The binder, an antibody Fv, covered a surface on a PRC-barrel domain-containing protein from Sorangium cellulosum that ran from a group of strands, across a short helix bearing a glutamate, to a proline-rich loop near the C terminus. All structures and shifts in binding described here were predicted by a computational model, and none was observed experimentally.

Target sequence: MRLTYEQDVRGHSVVDAEGSVIGEVEQLYLDSESMRLAGLRIKLRSEAAEVLGVQHGLFRAGFLDVPAEAIQSLGQAVVLRIQARTLLTPPVSGRPGSPS

Starting design: VH: QVQLQQSGAEVKKPGESLKISCKGSGYSFSDSFIGWVRQMPGKGLEWMGIIYTRDSGTRYSPSFQGQVTISADKSISTAYMQWSSLKASDTAMYYCARMPLGLFIIPIFEGGKNTYIWGQGTMVTVSS VL: DIQMTQSPSTLSASVGDRVTITCRASQSIVFLLAWYQQKPGKAPKLLIYQASRRQSGVPSRFSGSESGTEFTLTISSLQPDDFATYYCQQYYNLPLTFGQGTKLEIK

A model of the two together, with the target as the first chain:
């Protein structure tokens, strides 16, 4: 249980449970009551944003917020406990791209 | 500040129709999952179905598919459950609730505006 | 469908006791599990979501944990207000499913 500074994590690649690089860390979130890591904002690669159905374009990146519980490790890369497809559109929505 | 207010208790006869309501207050209704839960007297909780209020997409438990209709009217922040023909076995408490589903609405990122709360329940009694 | 097997069905304990209630999922739900408290005649109240996060206003004596497909609700020092029925619920995939419930009775 060691402290990790934001500078040691921001900009690092984010890799899902299958080893796919989905983007990089844009921002950390802290729980203001406990001062613990609450989650991450991920700046998605265009390919990952397209697969996940996250809106993006030539002039703006797609972003995704992931809760701290989804993080397996914080190191040279941030490794997630989940596959990228687990971050799919709501299963009750009419949006395409939900495999389950 | 999110509240779910359900319509009052109902006493009905078998074969009658019924529509009960669940009115939300606050922004959470306009982009939330509203689920319906049955609790028969003395029994546990049974998920009946869910609606995504943004686009009215619905999904039902296999046990309730075809037996009830879930809908919503965003203009008045209200979700509904409707039976076309009630049975005595429909006697139960019915709750609506703002429910989590997957990672699509994460309360910690919504700054406390999106609490997972339950309505007070609507008791439905169906008897001859 | 994902089945949630909750145990025990009934638990008797004294004020001040540490109690644990367990749910096992029939398949992986990662961390997408909630714990609810229900008192007689009242609607359920969310205690824990994402397996371990307390809902706002829930006392710190309530905690949740996960190990594989097993999830545990712990009350570190039981209070008189804690007698109720407790339910787990997975929200990983549809249909959403509840455990059978655990009635906590205080001696």
């Amino acid at each position: 249980m060691r402290l990790t500074y934001e500078q040691d994590v921001r900009g690092h690649s984010v890799v899902d449970a299958e080893g796919s690089v989905i983007g990089e860390v844009e921002q950390l979130y802290l729980d203001s009551e406990s001062m613990r890591l609450a989650g991450l904002r991920i700046k998605l690669r265009s390919e990952a944003a397209e697969v996940l159905g996250v809106q993006h374009g030539l002039f703006r990146a797609g972003f995704l917020d992931v809760p701290a519980e989804a993080i397996q490790s914080l190191g040279q890369a941030v490794v997630l406990r989940i596959q990228a497809r687990t971050l799919l559109t709501p299963p009750v929505s009419g949006r395409p791209g939900s495999p389950s | 500040q999110v509240q779910l207010q359900q319509s009052g208790a109902e006493v009905k006869k078998p074969g009658e129709s019924l529509k009960i309501s669940c009115k939300g207050s606050g922004y959470s209704f306009s982009d939330s999952f509203i689920g319906w839960v049955r609790q028969m007297p003395g029994k546990g909780l049974e998920w009946m179905g869910i609606i995504y209020t943004r686009d009215s997409g619905t999904r039902y438990s296999p046990s309730f598919q075809g037996q009830v209709t879930i809908s919503a009217d965003k203009s008045i922040s209200t979700a509904y459950m409707q039976w076309s023909s009630l049975k005595a076995s429909d006697t139960a408490m019915y709750y609506c609730a703002r429910m989590p589903l997957g990672l699509f609405i994460i309360p910690i990122f919504e700054g406390g505006k999106n609490t997972y709360i339950w309505g007070q329940g609507t008791m439905v009694t169906v008897s001859s | 469908d994902i089945q949630m097997t909750q145990s025990p069905s009934t638990l008797s304990a004294s004020v001040g006791d540490r109690v644990t209630i367990t749910c096992r999922a029939s398949q992986s739900i990662v961390f997408l599990l909630a714990w609810y408290q229900q008192k007689p005649g009242k609607a359920p109240k969310l205690l824990i979501y994402q397996a371990s996060r307390r809902q706002s206003g829930v006392p710190s004596r309530f905690s949740g944990s996960e190990s594989g497909t097993e999830f545990t609700l712990t009350i570190s020092s039981l209070q008189p207000d804690d007698f109720a029925t407790y339910y787990c619920q997975q929200y990983y995939n549809l249909p959403l499913t509840f455990g059978q419930g655990t009635k906590l009775e205080i001696k």

Binder residues are marked HC (heavy chain) or LC (light chain), and unmarked residues belong to the target. Numbering is sequential along each chain rather than by an antibody scheme. Each trial was built on and compared with the baseline, the best design up to that point.

Trial 1 changed HC F to R at position 33, D to G at position 55 and F to I at position 104, and came out far behind in the prediction. HC F33 had rested on target P90 and V92, HC D55 had hydrogen-bonded to S93 and the G94 backbone, and HC F104 had lain along L87 to P91. The variant could not be placed reliably, perhaps because several holds on this stretch were disturbed together.

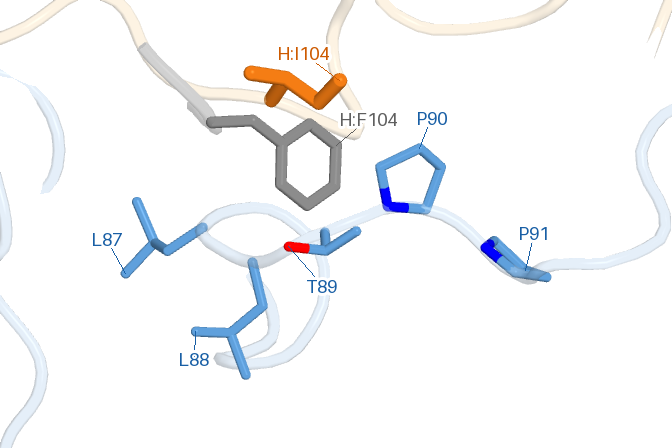
HC F to I at position 104 beside target L87 to P91, with the old side chain gray, the new one orange and target residues blue. Here and below, any dashes link polar atoms that lie close in one sampled model; the text follows the consensus of the predictions, so the two can differ.

In trial 2, LC Q to G at position 50 performed about level in silico and was not kept. The glutamine, in CDR-L2, had hydrogen-bonded to E69, which glycine only grazed. That bond may have contributed little, or a new contact between LC Y92 and T86 may have compensated.

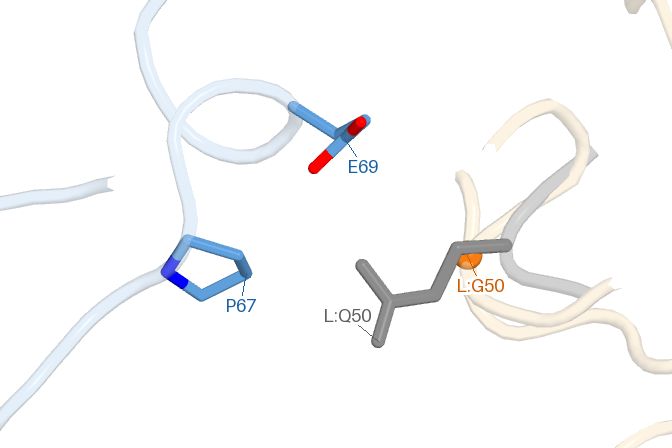
LC Q to G at position 50, with target P67 and E69.

Trial 3 paired HC F to Y at position 33 with LC Q to Y at position 50, and far outperformed the starting design in silico, becoming the baseline. LC Y50 lay against both P67 and E69, while HC Y33 kept V92 but released P90. The binder shifted, moving HC L101 from P91 to T89 and breaking the bond from HC D55 to G94. Aromatic rings pack well on proline, a plausible benefit of LC Y50, although neither change was tested alone.

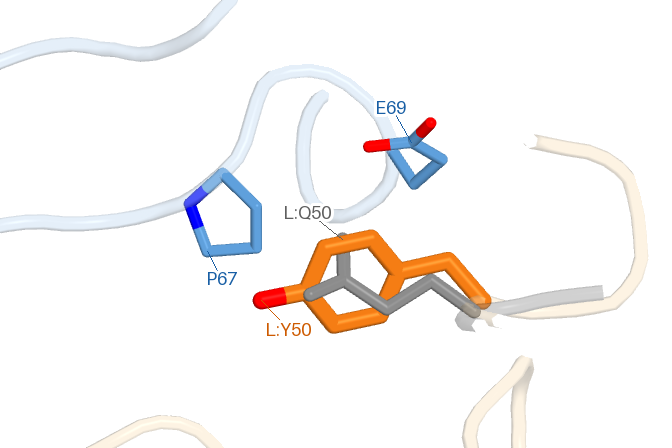
LC Q to Y at position 50, with target P67 and E69.

With LC F to Y at position 31 and R to P at position 53, trial 4 fell far behind in the prediction. The pose moved, but LC Y31 kept the phenylalanine's partners: P67, E69, A70 and R81. LC P53 still touched E69 but lacked the arginine's salt bridge to it and its hydrogen bond to the A38 backbone, making that change the likelier cause.

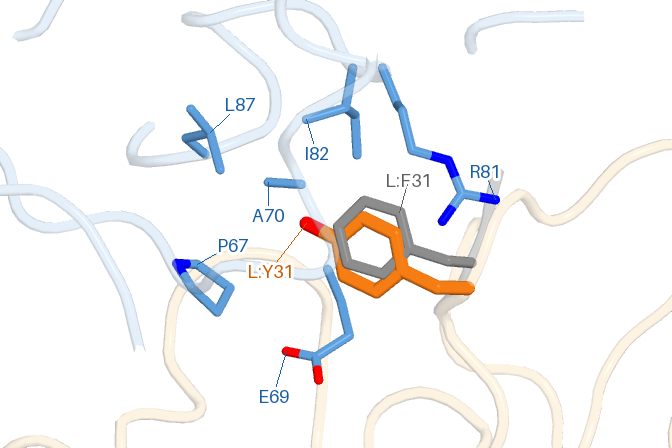
LC F to Y at position 31, with target P67, E69, A70 and R81.

Trial 5 combined HC I to L at position 108 with LC Y to R at position 50 and underperformed in silico. HC L108 exchanged A38 for Y29, G39, D65 and P67, and LC R50 formed a salt bridge with E69. As the binder moved, however, HC L101 left T89 and LC R53 lost its bond to A38. These losses, or removal of the aromatic ring, may have outweighed the gains.

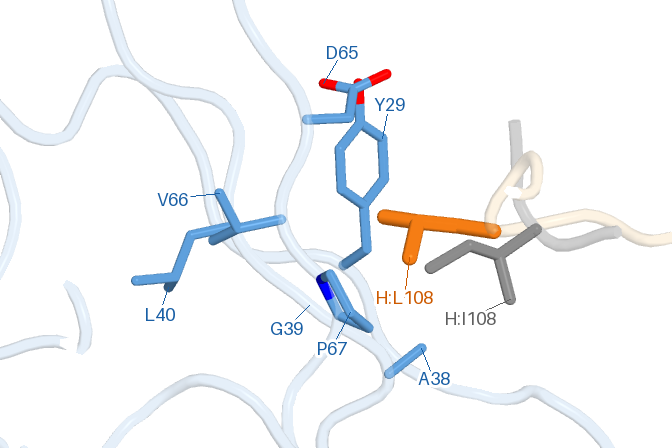
HC I to L at position 108, with target Y29, A38, G39, D65 and P67.

Trial 6 changed HC L to W at position 101, LC F to D at position 31 and LC Y to Q at position 92, and the prediction put it far behind. HC L101 had packed against T89 and P90, LC F31 had covered the short helix, and LC Y92 had brushed T86 and P90. No dependable pose emerged. Replacing a ring with a carboxylate near acidic E69 was one possible cause.

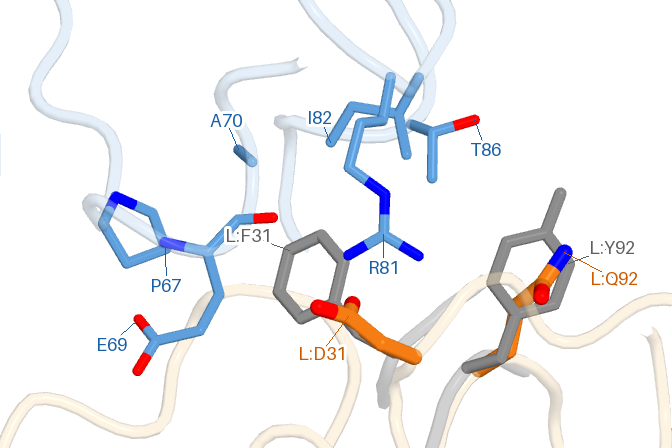
LC F to D at position 31 and Y to Q at position 92, overlaid on the baseline pose near target P67, E69, R81 and T86.

In trial 7, HC F to Q at position 104 came out ahead in the prediction and was carried forward. This CDR-H3 phenylalanine had contacted L64, L87, L88 and T89, whereas glutamine only skimmed T89. HC I50 gained contact with V92, but the contacts did not readily explain the improvement.

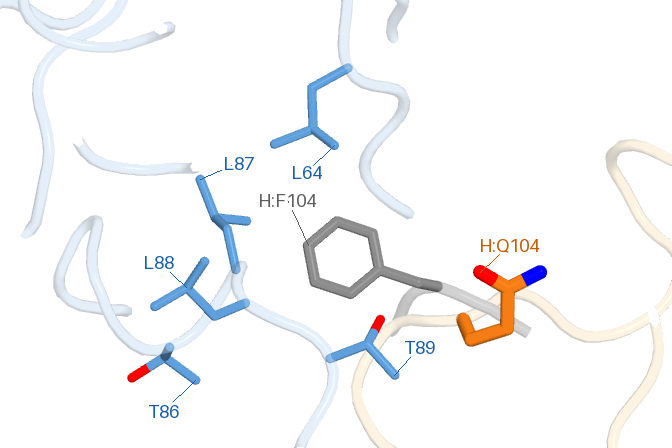
HC F to Q at position 104, with target L64 and T86 to T89.

HC L to P at position 101 and P to N at position 107, tested in trial 8, underperformed the new baseline in silico. The leucine had rested on T89 and P90, but proline hardly reached T89, and HC position 107 had no stable partner either way. The pose shifted, costing HC R59 its backbone bond to P91 and LC L94 its contact with V92. Relocating a proline may have reshaped CDR-H3.

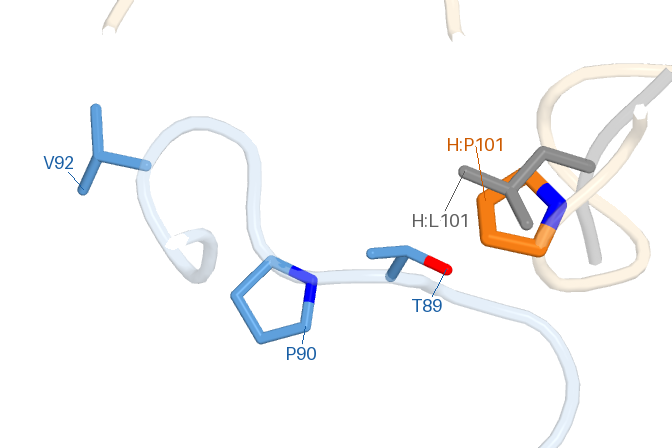
HC L to P at position 101, with target T89, P90 and V92.

Trial 9 introduced HC Y to F at position 33, HC G to L at position 57 and LC S to Y at position 52, and greatly underperformed in silico. The ring at HC position 33 moved from V92 to P91, while the other new side chains made little or no contact. HC I50 lost V92, HC R59 its bond to P91 and HC L101 its hold on T89, suggesting poorer seating of the target loop.

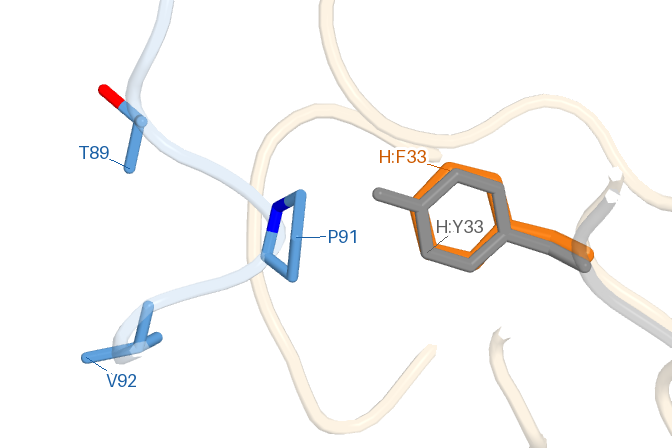
HC Y to F at position 33, with target T89, P91 and V92.

In trial 10, HC G to T at position 102 and LC Y to P at position 50 left the design far behind in the prediction. HC T102 only brushed L87 to P90, LC P50 kept E69 but lost P67, and HC L101 slipped off T89 as the pose moved. Both changes restrict the backbone, so either could have distorted its loop.

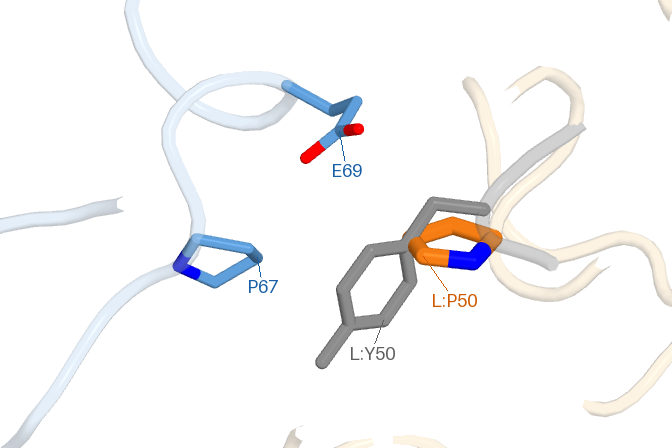
LC Y to P at position 50, with target P67 and E69.

Trial 11 changed HC I to T at position 105, I to L at position 108 and F to S at position 109, and outperformed the baseline in silico, replacing it. HC L108 left A38 for Y29, G39, D65 and P67, taking over the Y29 and D65 contacts of HC F109. HC S109 had no stable partner, and HC T105 grazed T89. Leucine may have covered the strands well enough to let its neighbors turn polar, but it had also appeared in trial 5 and could not be credited alone.

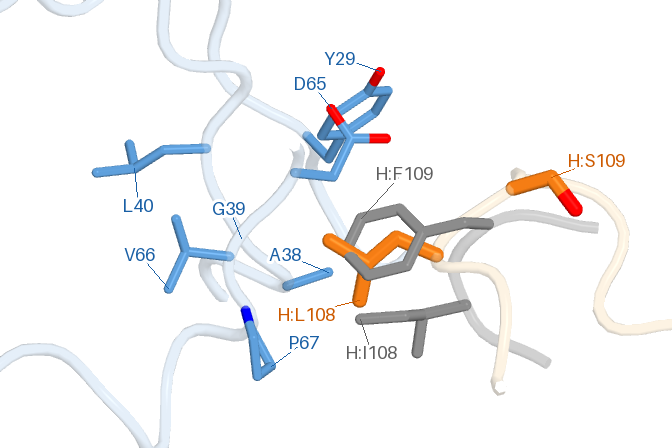
HC I to L at position 108 and F to S at position 109, with target Y29, A38, G39, D65 and P67.

Trial 12 changed HC Y to F at position 33, Q to F at position 104 and T to I at position 105, and came out behind in the prediction. In the baseline, HC Q104 now touched L64 and hydrogen-bonded to the D65 backbone; phenylalanine contacted T89 instead. HC F33 retained T89 and V92, and HC I105 found no steady partner. Losing the D65 bond may have mattered, as may losing the bond from HC R59 to V92 and the contact of LC N93 with P90.

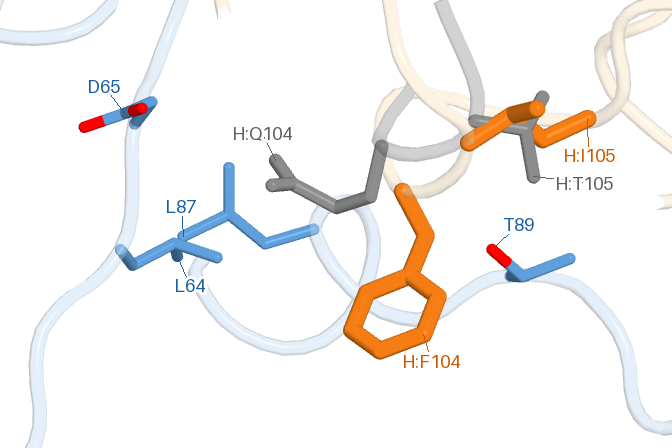
HC Q to F at position 104 and T to I at position 105, with target L64, D65, L87 and T89.

With HC L to P at position 101, Q to K at position 104 and P to N at position 107, trial 13 underperformed in silico. Proline gave up T89 and P90, and lysine traded L64 and the D65 bond for a glancing contact with L87. HC L103 also left P67, consistent with a broadly loosened CDR-H3.

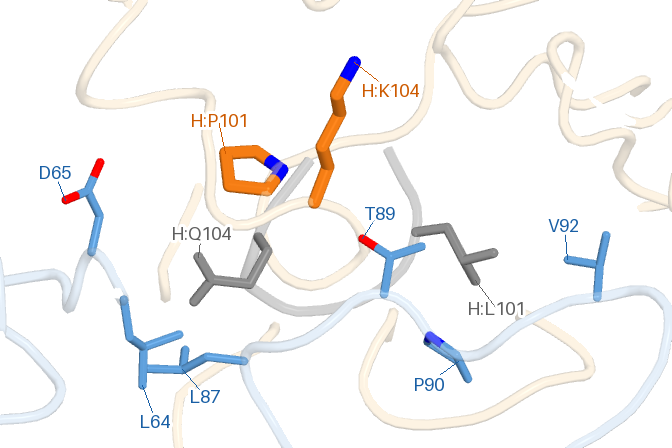
HC Q to K at position 104 and L to P at position 101, with target L64, D65, L87, T89 and P90.

In trial 14, LC Y to D at position 50 underperformed by a wide margin in silico. Tyrosine's packing on P67 and E69 gave way to a negative charge beside E69. Repulsion probably compounded the loss of the ring.

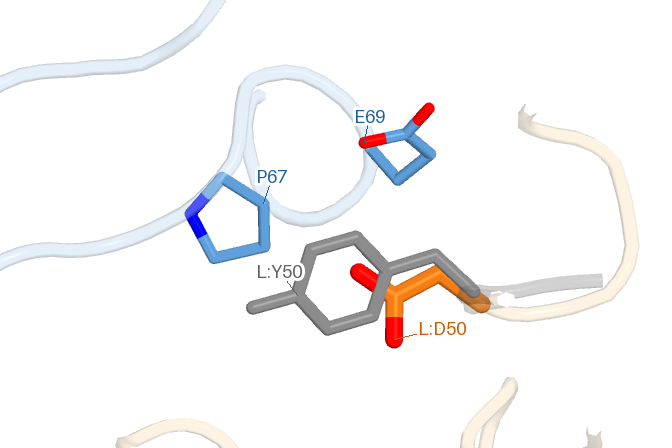
LC Y to D at position 50, with target P67 and E69.

Trial 15 tested HC Q to F at position 104 alone, and the prediction placed it behind. The ring contacted L64, L87 and L88, and LC V30 gained I82 and T86, but the D65 backbone bond disappeared. That bond was probably only part of the explanation, since glutamine had been preferred without it in trial 7.

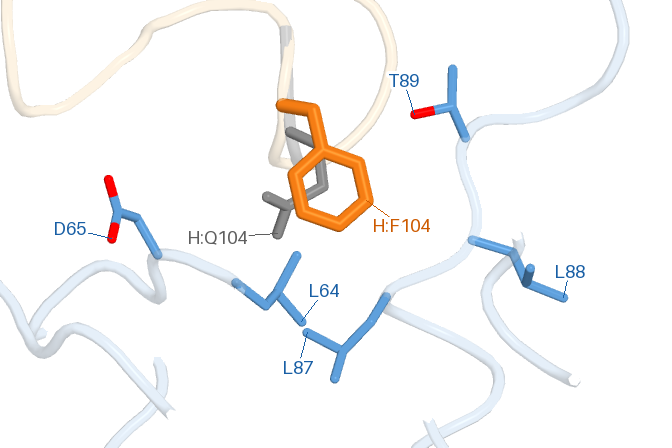
HC Q to F at position 104, with target L64, D65, L87 and L88.

HC G to Y at position 102, the change in trial 16, underperformed in silico. Tyrosine packed against P90, which glycine had scarcely touched, but the binder shifted, HC L101 lost T89 and P90, and HC R59 lost its bond to V92. The added bulk seemed to displace more useful contacts.

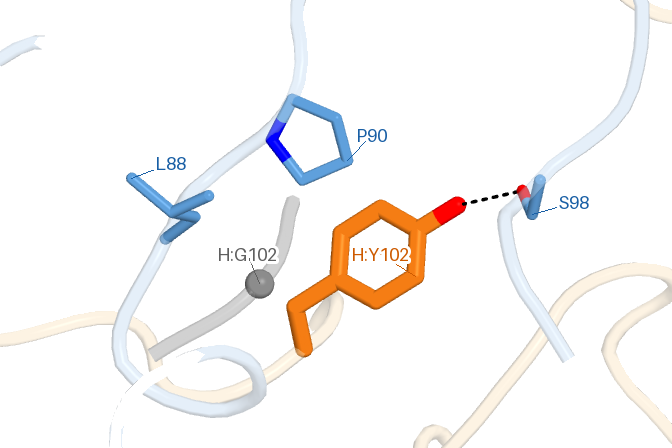
HC G to Y at position 102, with target L88, P90 and S98.

The best design was that of trial 11, which came out far ahead of the start in the prediction and had a confidently modelled interface. It carried the new residues HC Y33, HC Q104, HC T105, HC L108, HC S109 and LC Y50.

Final design: VH: QVQLQQSGAEVKKPGESLKISCKGSGYSFSDSYIGWVRQMPGKGLEWMGIIYTRDSGTRYSPSFQGQVTISADKSISTAYMQWSSLKASDTAMYYCARMPLGLQTIPLSEGGKNTYIWGQGTMVTVSS VL: DIQMTQSPSTLSASVGDRVTITCRASQSIVFLLAWYQQKPGKAPKLLIYYASRRQSGVPSRFSGSESGTEFTLTISSLQPDDFATYYCQQYYNLPLTFGQGTKLEIK

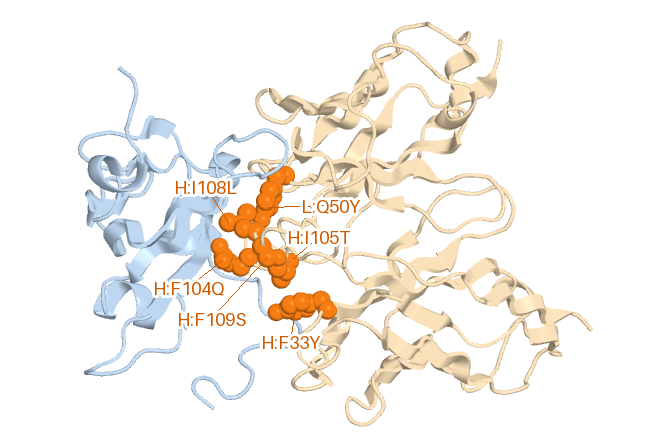
The whole final complex, with the target pale blue, the binder pale orange and side chains differing from the start as orange spheres.

Overall, the predictions favored aromatic rings at LC positions 31 and 50 over P67 and E69, flanked by salt bridges from LC R53 to E69 and LC E66 to R81. On the strands, they favored glutamine over phenylalanine at HC position 104, and leucine at HC position 108 when accompanied by small polar residues at HC positions 105 and 109. The proline-rich loop was held by packing from HC Y33 and HC L101 and backbone hydrogen bonds from HC R59, with glycine preferred at HC position 102. The predictions disfavored an acid beside E69, bulk at HC position 102 and, in combined changes, proline at HC position 101 or LC positions 50 and 53. Added contacts did not reliably improve predicted binding when established ones were lost in exchange.